Changing a minibinder against a bacterial DUF4440 protein

The surface that the binder covered on its target, a bacterial DUF4440 domain-containing protein, was a patch of β-strands bearing isoleucine, phenylalanine and tyrosine side chains, bordered by a helix with charged residues and by several loops. The binder, a 93-residue minibinder, lay across it with its third and fourth helices. Every structure and binding outcome described here was computed rather than measured.

Target sequence: MQDLIELENQGWQALTLVGEASKKFYSAVLHDDATIVFSGGIRISGKDKILESLATQPWKSFQIEDPQVISLSENARVFVYKVTAQREGSEPYVAFISSTYVLNNGTWKLILHQQTPL

Starting binder sequence: MKLEEFLDKLEKEFKENEYVKELLGNAGGKANLFLELLFEAFKLYKDAKELIKAAKRYRKDLRAFAFFFFSIPGENFDKFADIVIERIEEYAN

Predicted structure:
């Protein structure tokens, strides 16, 4: 079984690198029908649009806290956590995050990602 | 003019507006996607007064969205948001 905490952490590590790393990682991990939901009525629908939305400025650091994995079935799980992330020259970003993964042909794919900024 | 039609026209105007492009400059080639996603959120509202209330209520969240996904600095977002609210207020009056 793939460790979803490790998978989510690998995604954040990719976001600390220049843009090609994050695009490569999420090209492999995103479900074709993935959706990102962000407060304020923002919805980014579909793998291609999500990949297009990846920021060019890397994060300097991040910390994942209070992790919780919720098993919906053998084939569907939700990882819930708090993140604190820092970009150079700005205040920290703090949010509660949920990431829903589904098992697709033996591989966990990210299908829903929600952020609630604090 | 209906709110949705106004919003479509405003989005198109902003995609071509030099000052707006400058404010969103850190988004680079992704500035049009930022505007698209933002204006999709605005279309959840059919009433301009409700949209103005929501834009003010969620301004901090939308500021975080612009920063997280598009690297738009908070100061630039604040100037952009003031323009957006002013334009919707003008439409509503």
């Amino acid at each position: 079984m793939q460790d979803l905490i490790e998978l989510e952490n690998q995604g954040w590590q990719a976001l600390t690198l220049v843009g090609e790393a994050s695009k490569k990682f999420y090209s492999a991990v995103l479900h074709d029908d993935a959706t990102i939901v962000f407060s304020g009525g923002i919805r980014i629908s579909g793998k291609d649009k999500i990949l297009e939305s990846l920021a060019t400025q890397p994060w300097k650091s991040f910390q994942i806290e209070d992790p919780q994995v919720i098993s919906l079935s053998e084939n569907a799980r939700v990882f819930v956590y708090k993140v604190t992330a820092q970009r150079e020259g700005s205040e920290p970003y703090v949010a509660f995050i949920s990431s829903t993964y589904v098992l697709n042909n033996g591989t966990w794919k990210l299908i829903l990602h929600q952020q609630t900024p604090l | 003019m209906k709110l949705e039609e106004f919003l479509d026209k405003l989005e198109k105007e902003f995609k071509e507006n030099e000052y707006v492009k400058e404010l969103l400059g850190n988004a680079g080639g992704k500035a049009n996607l930022f505007l698209e996603l933002l204006f999709e959120a605005f279309k959840l509202y059919k009433d301009a007064k409700e949209l103005i209330k929501a834009a003010k209520r969620y301004r901090k969240d939308l500021r975080a969205f612009a920063f997280f996904f598009f690297s738009i600095p908070g100061e630039n977002f604040d100037k952009f948001a003031d323009i957006v609210i002013e334009r919707i207020e003008e439409y509503a009056n």

In the starting model, the binder's third helix set K30 and L33 against the target helix around E52, and L37 against target I44. Along the binder's fourth helix, Y58, D61 and L62 met the target loop around S39 and G40, F65, F68 and F69 reached the strands, and F67 lay by target R87. Each variant was made from, and compared with, the best design at that point, called the parent sequence. Changes always refer to binder residues.

Swapping in L44Q+Y58D gave a stronger predicted binder, which became the parent sequence. Position 44, in the third helix, only grazed target G41 before and after, while position 58, in the fourth, stayed against target G40. Elsewhere, binder S71 gained contact with target Q57. Polar side chains may have suited this edge of the interface better than leucine and tyrosine, but the contacts explained little, and neither change was tested alone.

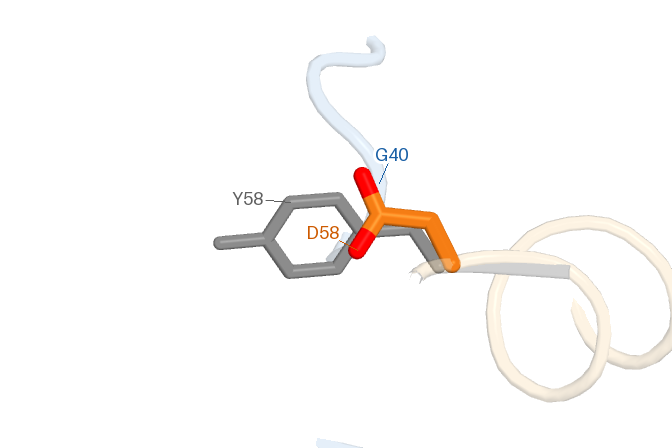
Y58D beside target G40, with the old side chain in gray, the new one in orange and the target in blue. These views use one predicted model apiece and draw its polar contacts as dashes; the text counts only contacts that most of the models share.

What F69W produced was essentially unaltered predicted binding, so the parent sequence was kept. In the fourth helix, phenylalanine had nestled among target I36, F38, I44 and S53, and tryptophan reached the same residues. A hydrogen bond to target S53 replaced a backbone hydrogen bond to target A55. This largely hydrophobic site apparently had room for a bigger aromatic ring but offered no reward for it.

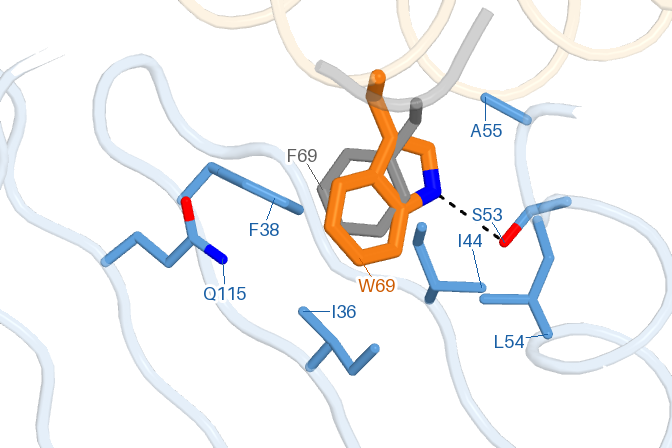
F69W among target I36, F38, I44, S53 and A55.

Once D58M+F68Q was made, the predicted interaction was severely undermined. Methionine at 58 met target G40 just as aspartate had. Further along the fourth helix, F68 had touched target W12, W59, Y93 and Q115, whereas glutamine kept only W59 and the backbone hydrogen bond to target R87. Binder K30 also lost its hydrogen bonds to the target backbone, and binder A64 left target F38. A polar amide among aromatic rings was a plausible cause, although the methionine could have contributed.

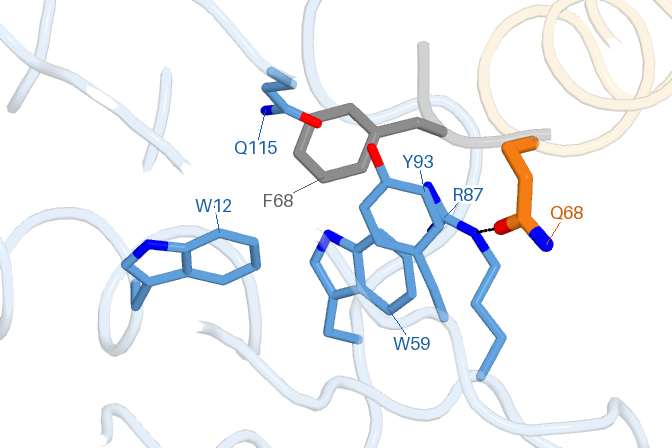
F68Q with target W12, W59, R87, Y93 and Q115.

Within the binder, E36M+F69E decreased the predicted affinity. E36, in the third helix, had formed a salt bridge with target K49, which methionine could only lean against. Glutamate at 69 hydrogen-bonded to target S53 but lost target I36 and the backbone bond to A55. Removing a charge pair and placing a carboxylate beside target F38 and I44 could both have been costly, and this variant did not separate them.

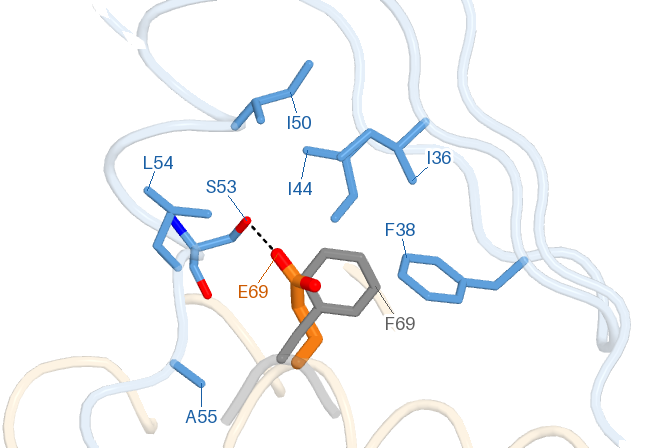
F69E near target I36, F38, I44, S53 and A55.

With K30R+S71D in place, the parent sequence was outperformed in the prediction, and both changes were carried forward. Arginine at 30, in the third helix, stayed against target E52 and kept lysine's hydrogen bond to the L54 backbone, though not the one to E52. In the loop after the fourth helix, S71 had simply touched target Q57. Aspartate added contact with target A55, hydrogen bonds to the T56 side chain and the backbone of T56 and Q57, and a salt bridge with R87. Binder F65 also reached target I44, while binder F68 lost its backbone bond to R87. The new polar network looked the likelier source of the gain, but it was not isolated.

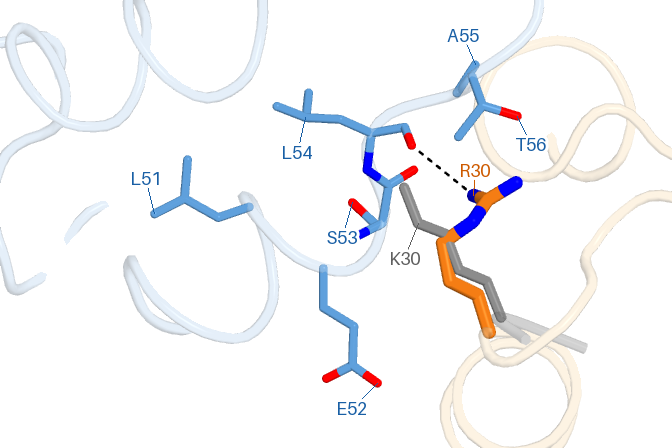
K30R alongside target E52, S53 and L54.

Swapping in E40D left an about equally good predicted binder, and the change was not kept. Glutamate at this third-helix position had only brushed target R43, and the shorter aspartate made no consistent contact at all. There had evidently been little to lose.

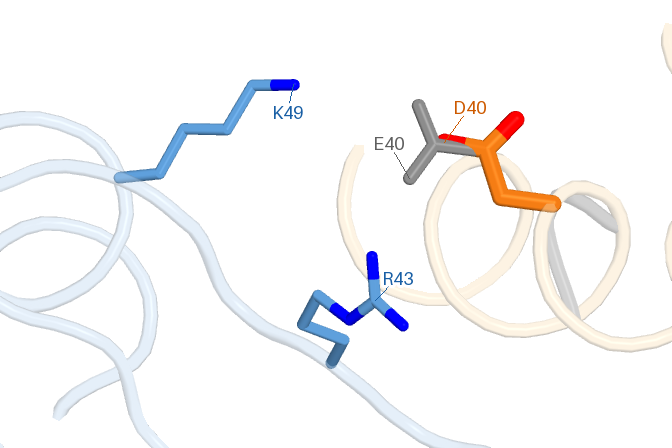
E40D with target R43 and K49.

What F65I produced was weaker predicted binding. From the fourth helix, the phenylalanine ring had spanned target F38, I42 and I44, while isoleucine reached only F38 and S39. Binder A64 lost target F38 and P117 as well, and gains such as a hydrogen bond from binder D61 to target S39 did not compensate. Being hydrophobic seemed insufficient here without the reach of the ring.

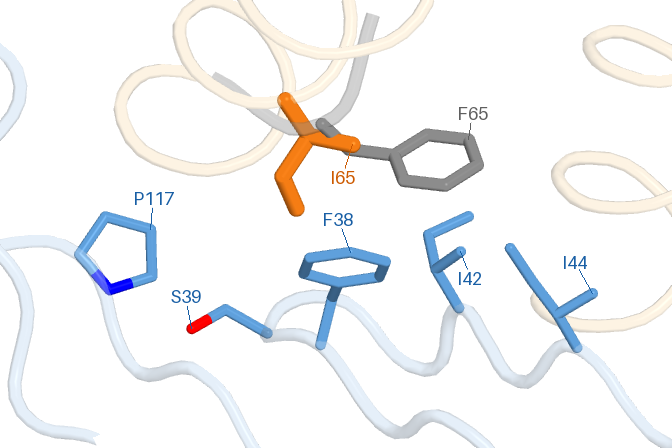
F65I against target F38, S39, I42 and I44.

Once E40R+F65Y was made, the modelled interaction was greatly weakened. Arginine at 40 skimmed target R43 much as glutamate had. Tyrosine at 65 kept target F38 and I42 but lost I44, and binder A64 parted from F38. The hydroxyl may have fitted poorly on a nonpolar surface, and the two arginines may have repelled each other, but the modest shifts in contact did not explain so large a drop.

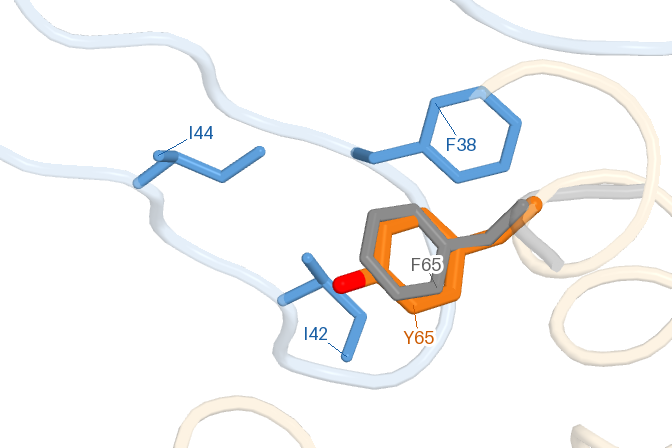
F65Y over target F38, I42 and I44.

The Q44N+D61A changes did not appreciably alter the binder's predicted affinity, and the parent sequence stood. Asparagine at 44 remained at the fringe of target G41. In the fourth helix, D61 had rested against target S39 and P117, and alanine retained only S39. The carboxylate at 61 therefore appeared dispensable, at least in this pairing.

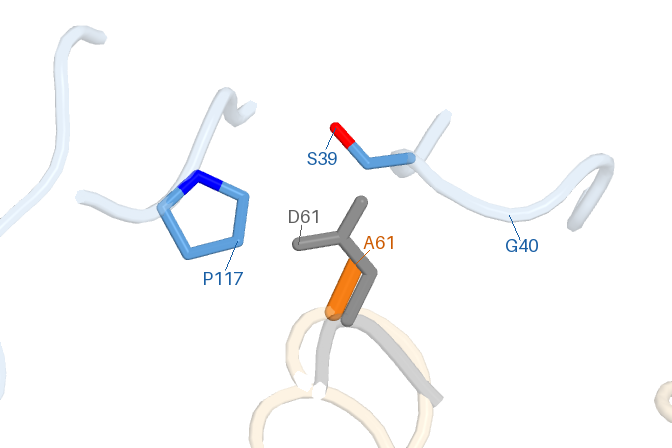
D61A beside target S39, G40 and P117.

When F65Q was tried, the parent sequence remained by far the better predicted binder. Glutamine touched target F38 and P117 and hydrogen-bonded to the backbone of S39 and Q115, but it abandoned I42 and I44. Binder L62 and A64 also lost their contacts with target G40 and F38, respectively. A buried polar group gives up its bonds to water, so new hydrogen bonds often yield little net gain, and these probably could not repay the lost hydrophobic contact.

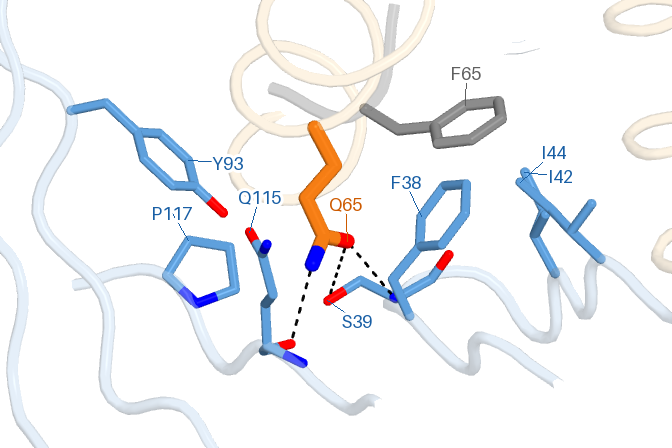
F65Q with target F38, S39, I42, I44, Q115 and P117.

Swapping in E40R+L62Y left the binder weaker in the prediction. Arginine at 40 had no lasting contact with the target. Tyrosine at 62, in the fourth helix, kept leucine's contacts with target G40 and I42 and added a hydrogen bond to the G40 backbone. The contacts did not account for the decline, which could have reflected the extra bulk, the reversed charge or both.

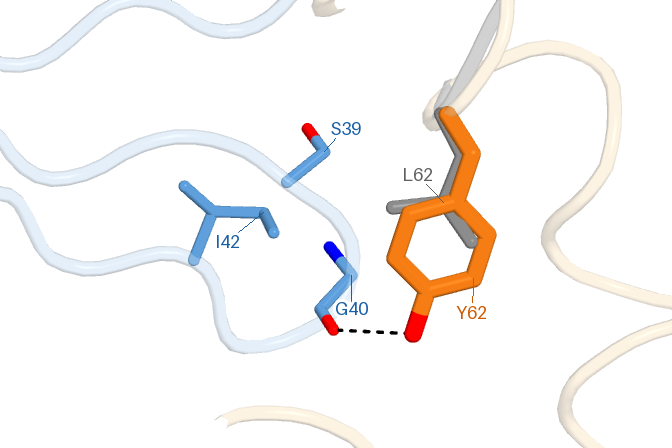
L62Y next to target S39, G40 and I42.

What F69W produced, tried again on the newer parent sequence, was about the same predicted binding, and it was not adopted. Tryptophan held target I36, I44 and S53, exchanged F38 for Q115, and again hydrogen-bonded to S53 in place of A55. Elsewhere, binder D61 and F68 gained hydrogen bonds, while R30 lost one and A64 lost contacts. The gains and losses seemed to cancel.

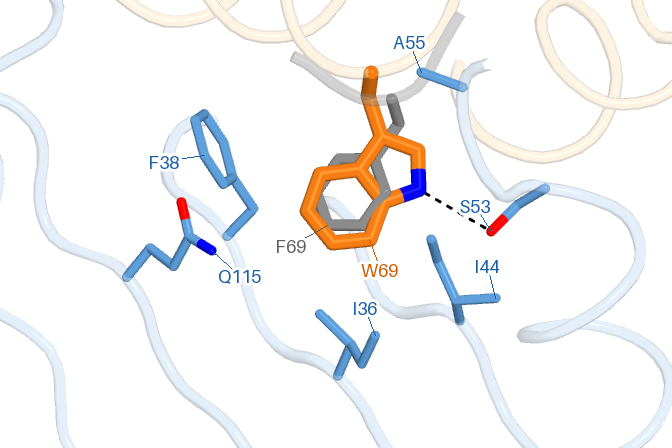
F69W surrounded by target I36, F38, I44, S53 and Q115.

Once E40W+F65I was made, the computed interaction was undermined. Tryptophan at 40 settled against target R43, a fuller contact than glutamate had made. Isoleucine at 65, however, again gave up target I42 and I44 for S39. Because F65I alone had also done worse, it was the simplest explanation, and the tryptophan did not rescue it.

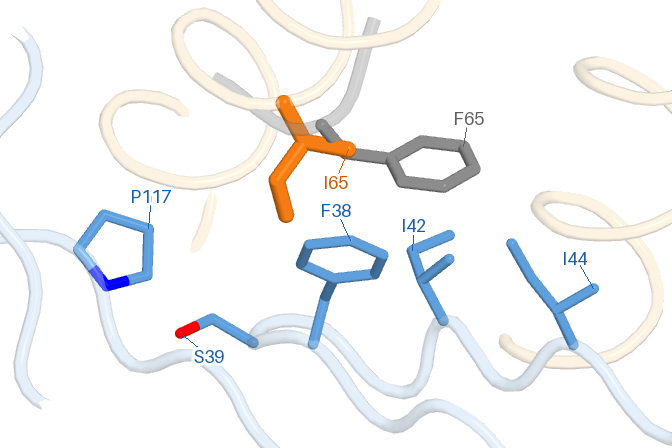
F65I with target F38, S39, I42, I44 and P117.

Within the binder, L38M+D61E lowered the expected affinity. Position 38, in the third helix, was only marginally in contact with target I42 as either residue. Glutamate at 61 kept target S39 and lost P117, but alanine had lost P117 too without evident harm. The longer acid may have been awkward there, or methionine may have disturbed the binder's own packing, and the contacts left the cause unresolved.

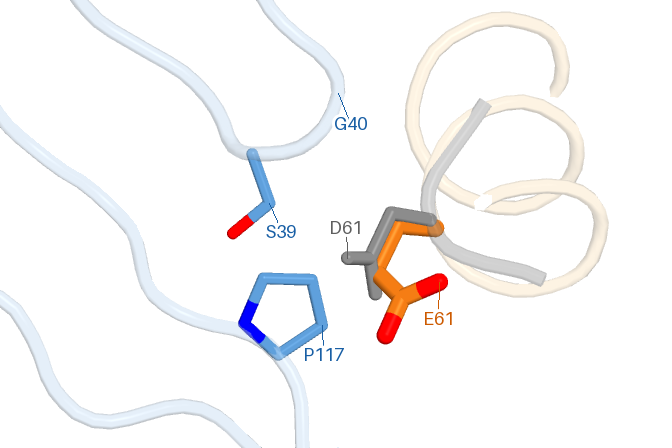
D61E near target S39, G40 and P117.

With F68V, the variant outperformed the parent sequence as a predicted binder and replaced it. Valine kept target W59 and Y93, gave up W12 and Q115, and restored the backbone hydrogen bond to R87. Binder F69 now reached target Q115, while binder F67 lost W59. A smaller side chain may have let the helix seat more comfortably. The earlier glutamine had also made the R87 bond, but it was polar and missed Y93, which suggested that nonpolar character mattered more here than size.

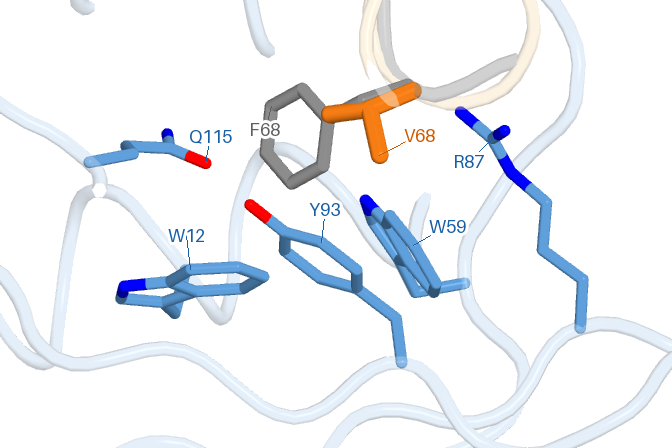
F68V among target W12, W59, R87, Y93 and Q115.

Swapping in A64I+F65Y gave a weaker predicted binder. In the fourth helix, A64 had fitted against target F38 and P117, and the bulkier isoleucine traded F38 for Y93. Tyrosine at 65 once more lost target I44, and binder F69 slipped away from S53. Crowding at 64 and the added hydroxyl at 65 were both plausible causes, since tyrosine had only been tried alongside other changes.

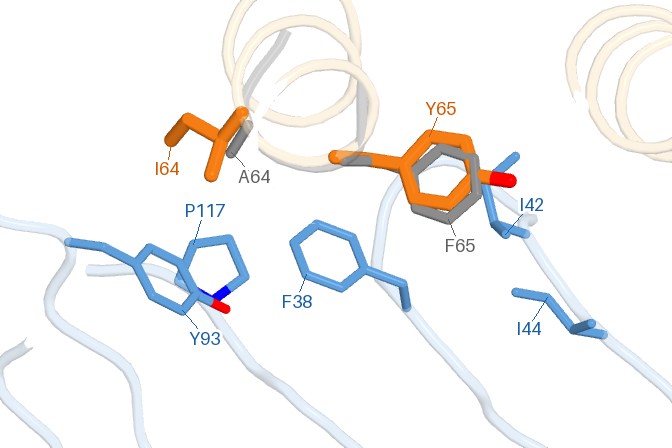
A64I+F65Y against target F38, I42, I44, Y93 and P117.

What F69H produced was much weaker predicted binding. Histidine preserved the backbone hydrogen bond with target A55 and the contact with F38, but lost I36, I44, S53 and Q115. Its smaller, more polar ring presumably could not fill the hydrophobic site that phenylalanine and tryptophan had both occupied.

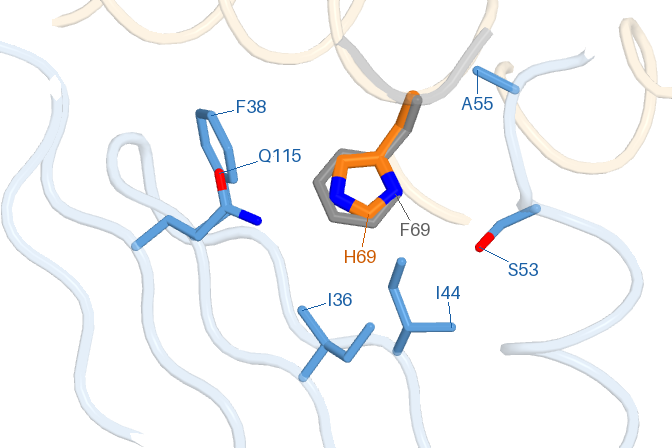
F69H with target I36, F38, I44, S53, A55 and Q115.

Once F65L+F70I was made, the predicted interaction was badly undermined. Leucine at 65 kept target F38 and I42 but fell short of I44, as every replacement there had. At the end of the fourth helix, F70 had rested on target S53, whereas isoleucine found no stable contact. The salt bridge from binder E36 to target K49 also disappeared, as did the contacts of binder A64 with target F38 and binder F69 with target I36. Together the changes appeared to loosen both helices' hold on the target.

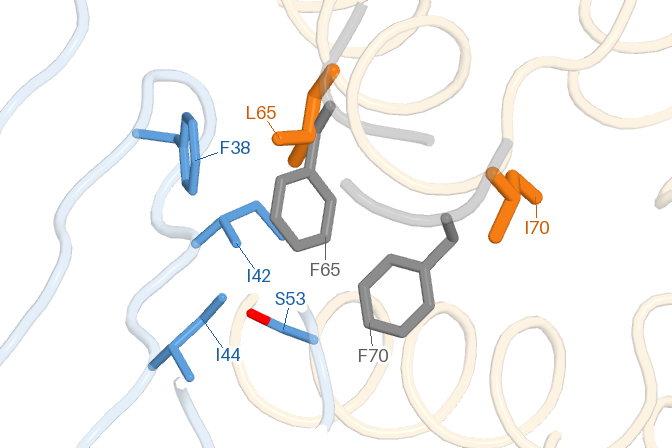
F65L+F70I beside target F38, I42, I44 and S53.

The best design overall carried K30R+L44Q+Y58D+F68V+S71D. It was predicted to bind far better than the starting design, and its interface was modelled with confidence. In that model, binder Q44 also hydrogen-bonded to the backbone of target G41.

Final binder sequence: MKLEEFLDKLEKEFKENEYVKELLGNAGGRANLFLELLFEAFKQYKDAKELIKAAKRDRKDLRAFAFVFFDIPGENFDKFADIVIERIEEYAN

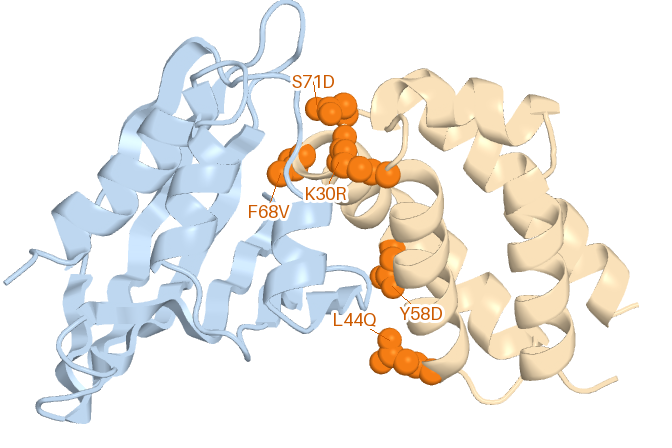
The whole final complex, with the target in pale blue, the binder in pale orange and the side chains that differ from the start as orange spheres.

Against this target, the predictions favored a hydrophobic center carried by the binder's fourth helix. Position 65 did best as phenylalanine, the only residue tried that spanned target F38, I42 and I44. Position 69 called for a large aromatic, phenylalanine or tryptophan, against target I36 and I44, while position 68 did best with a compact, nonpolar valine against target W59 and Y93. The best design also retained binder L62, A64 and F70, and the salt bridge from binder E36 to target K49, although those positions were changed only in pairs.

Around that center, the predictions favored polar residues: binder D71 engaging target T56, Q57 and R87, introduced together with R30, and binder Q44 and D58 beside the target's glycine pair. Binder positions 40, 44 and 61 tolerated shorter side chains without benefit. The models argued against aliphatic or polar replacements at 65, histidine at 69 and, less certainly, glutamate at 69, glutamine at 68 and arginine at 40. Extra hydrogen bonds did not improve predicted binding when they came at the expense of covering the target's hydrophobic strands.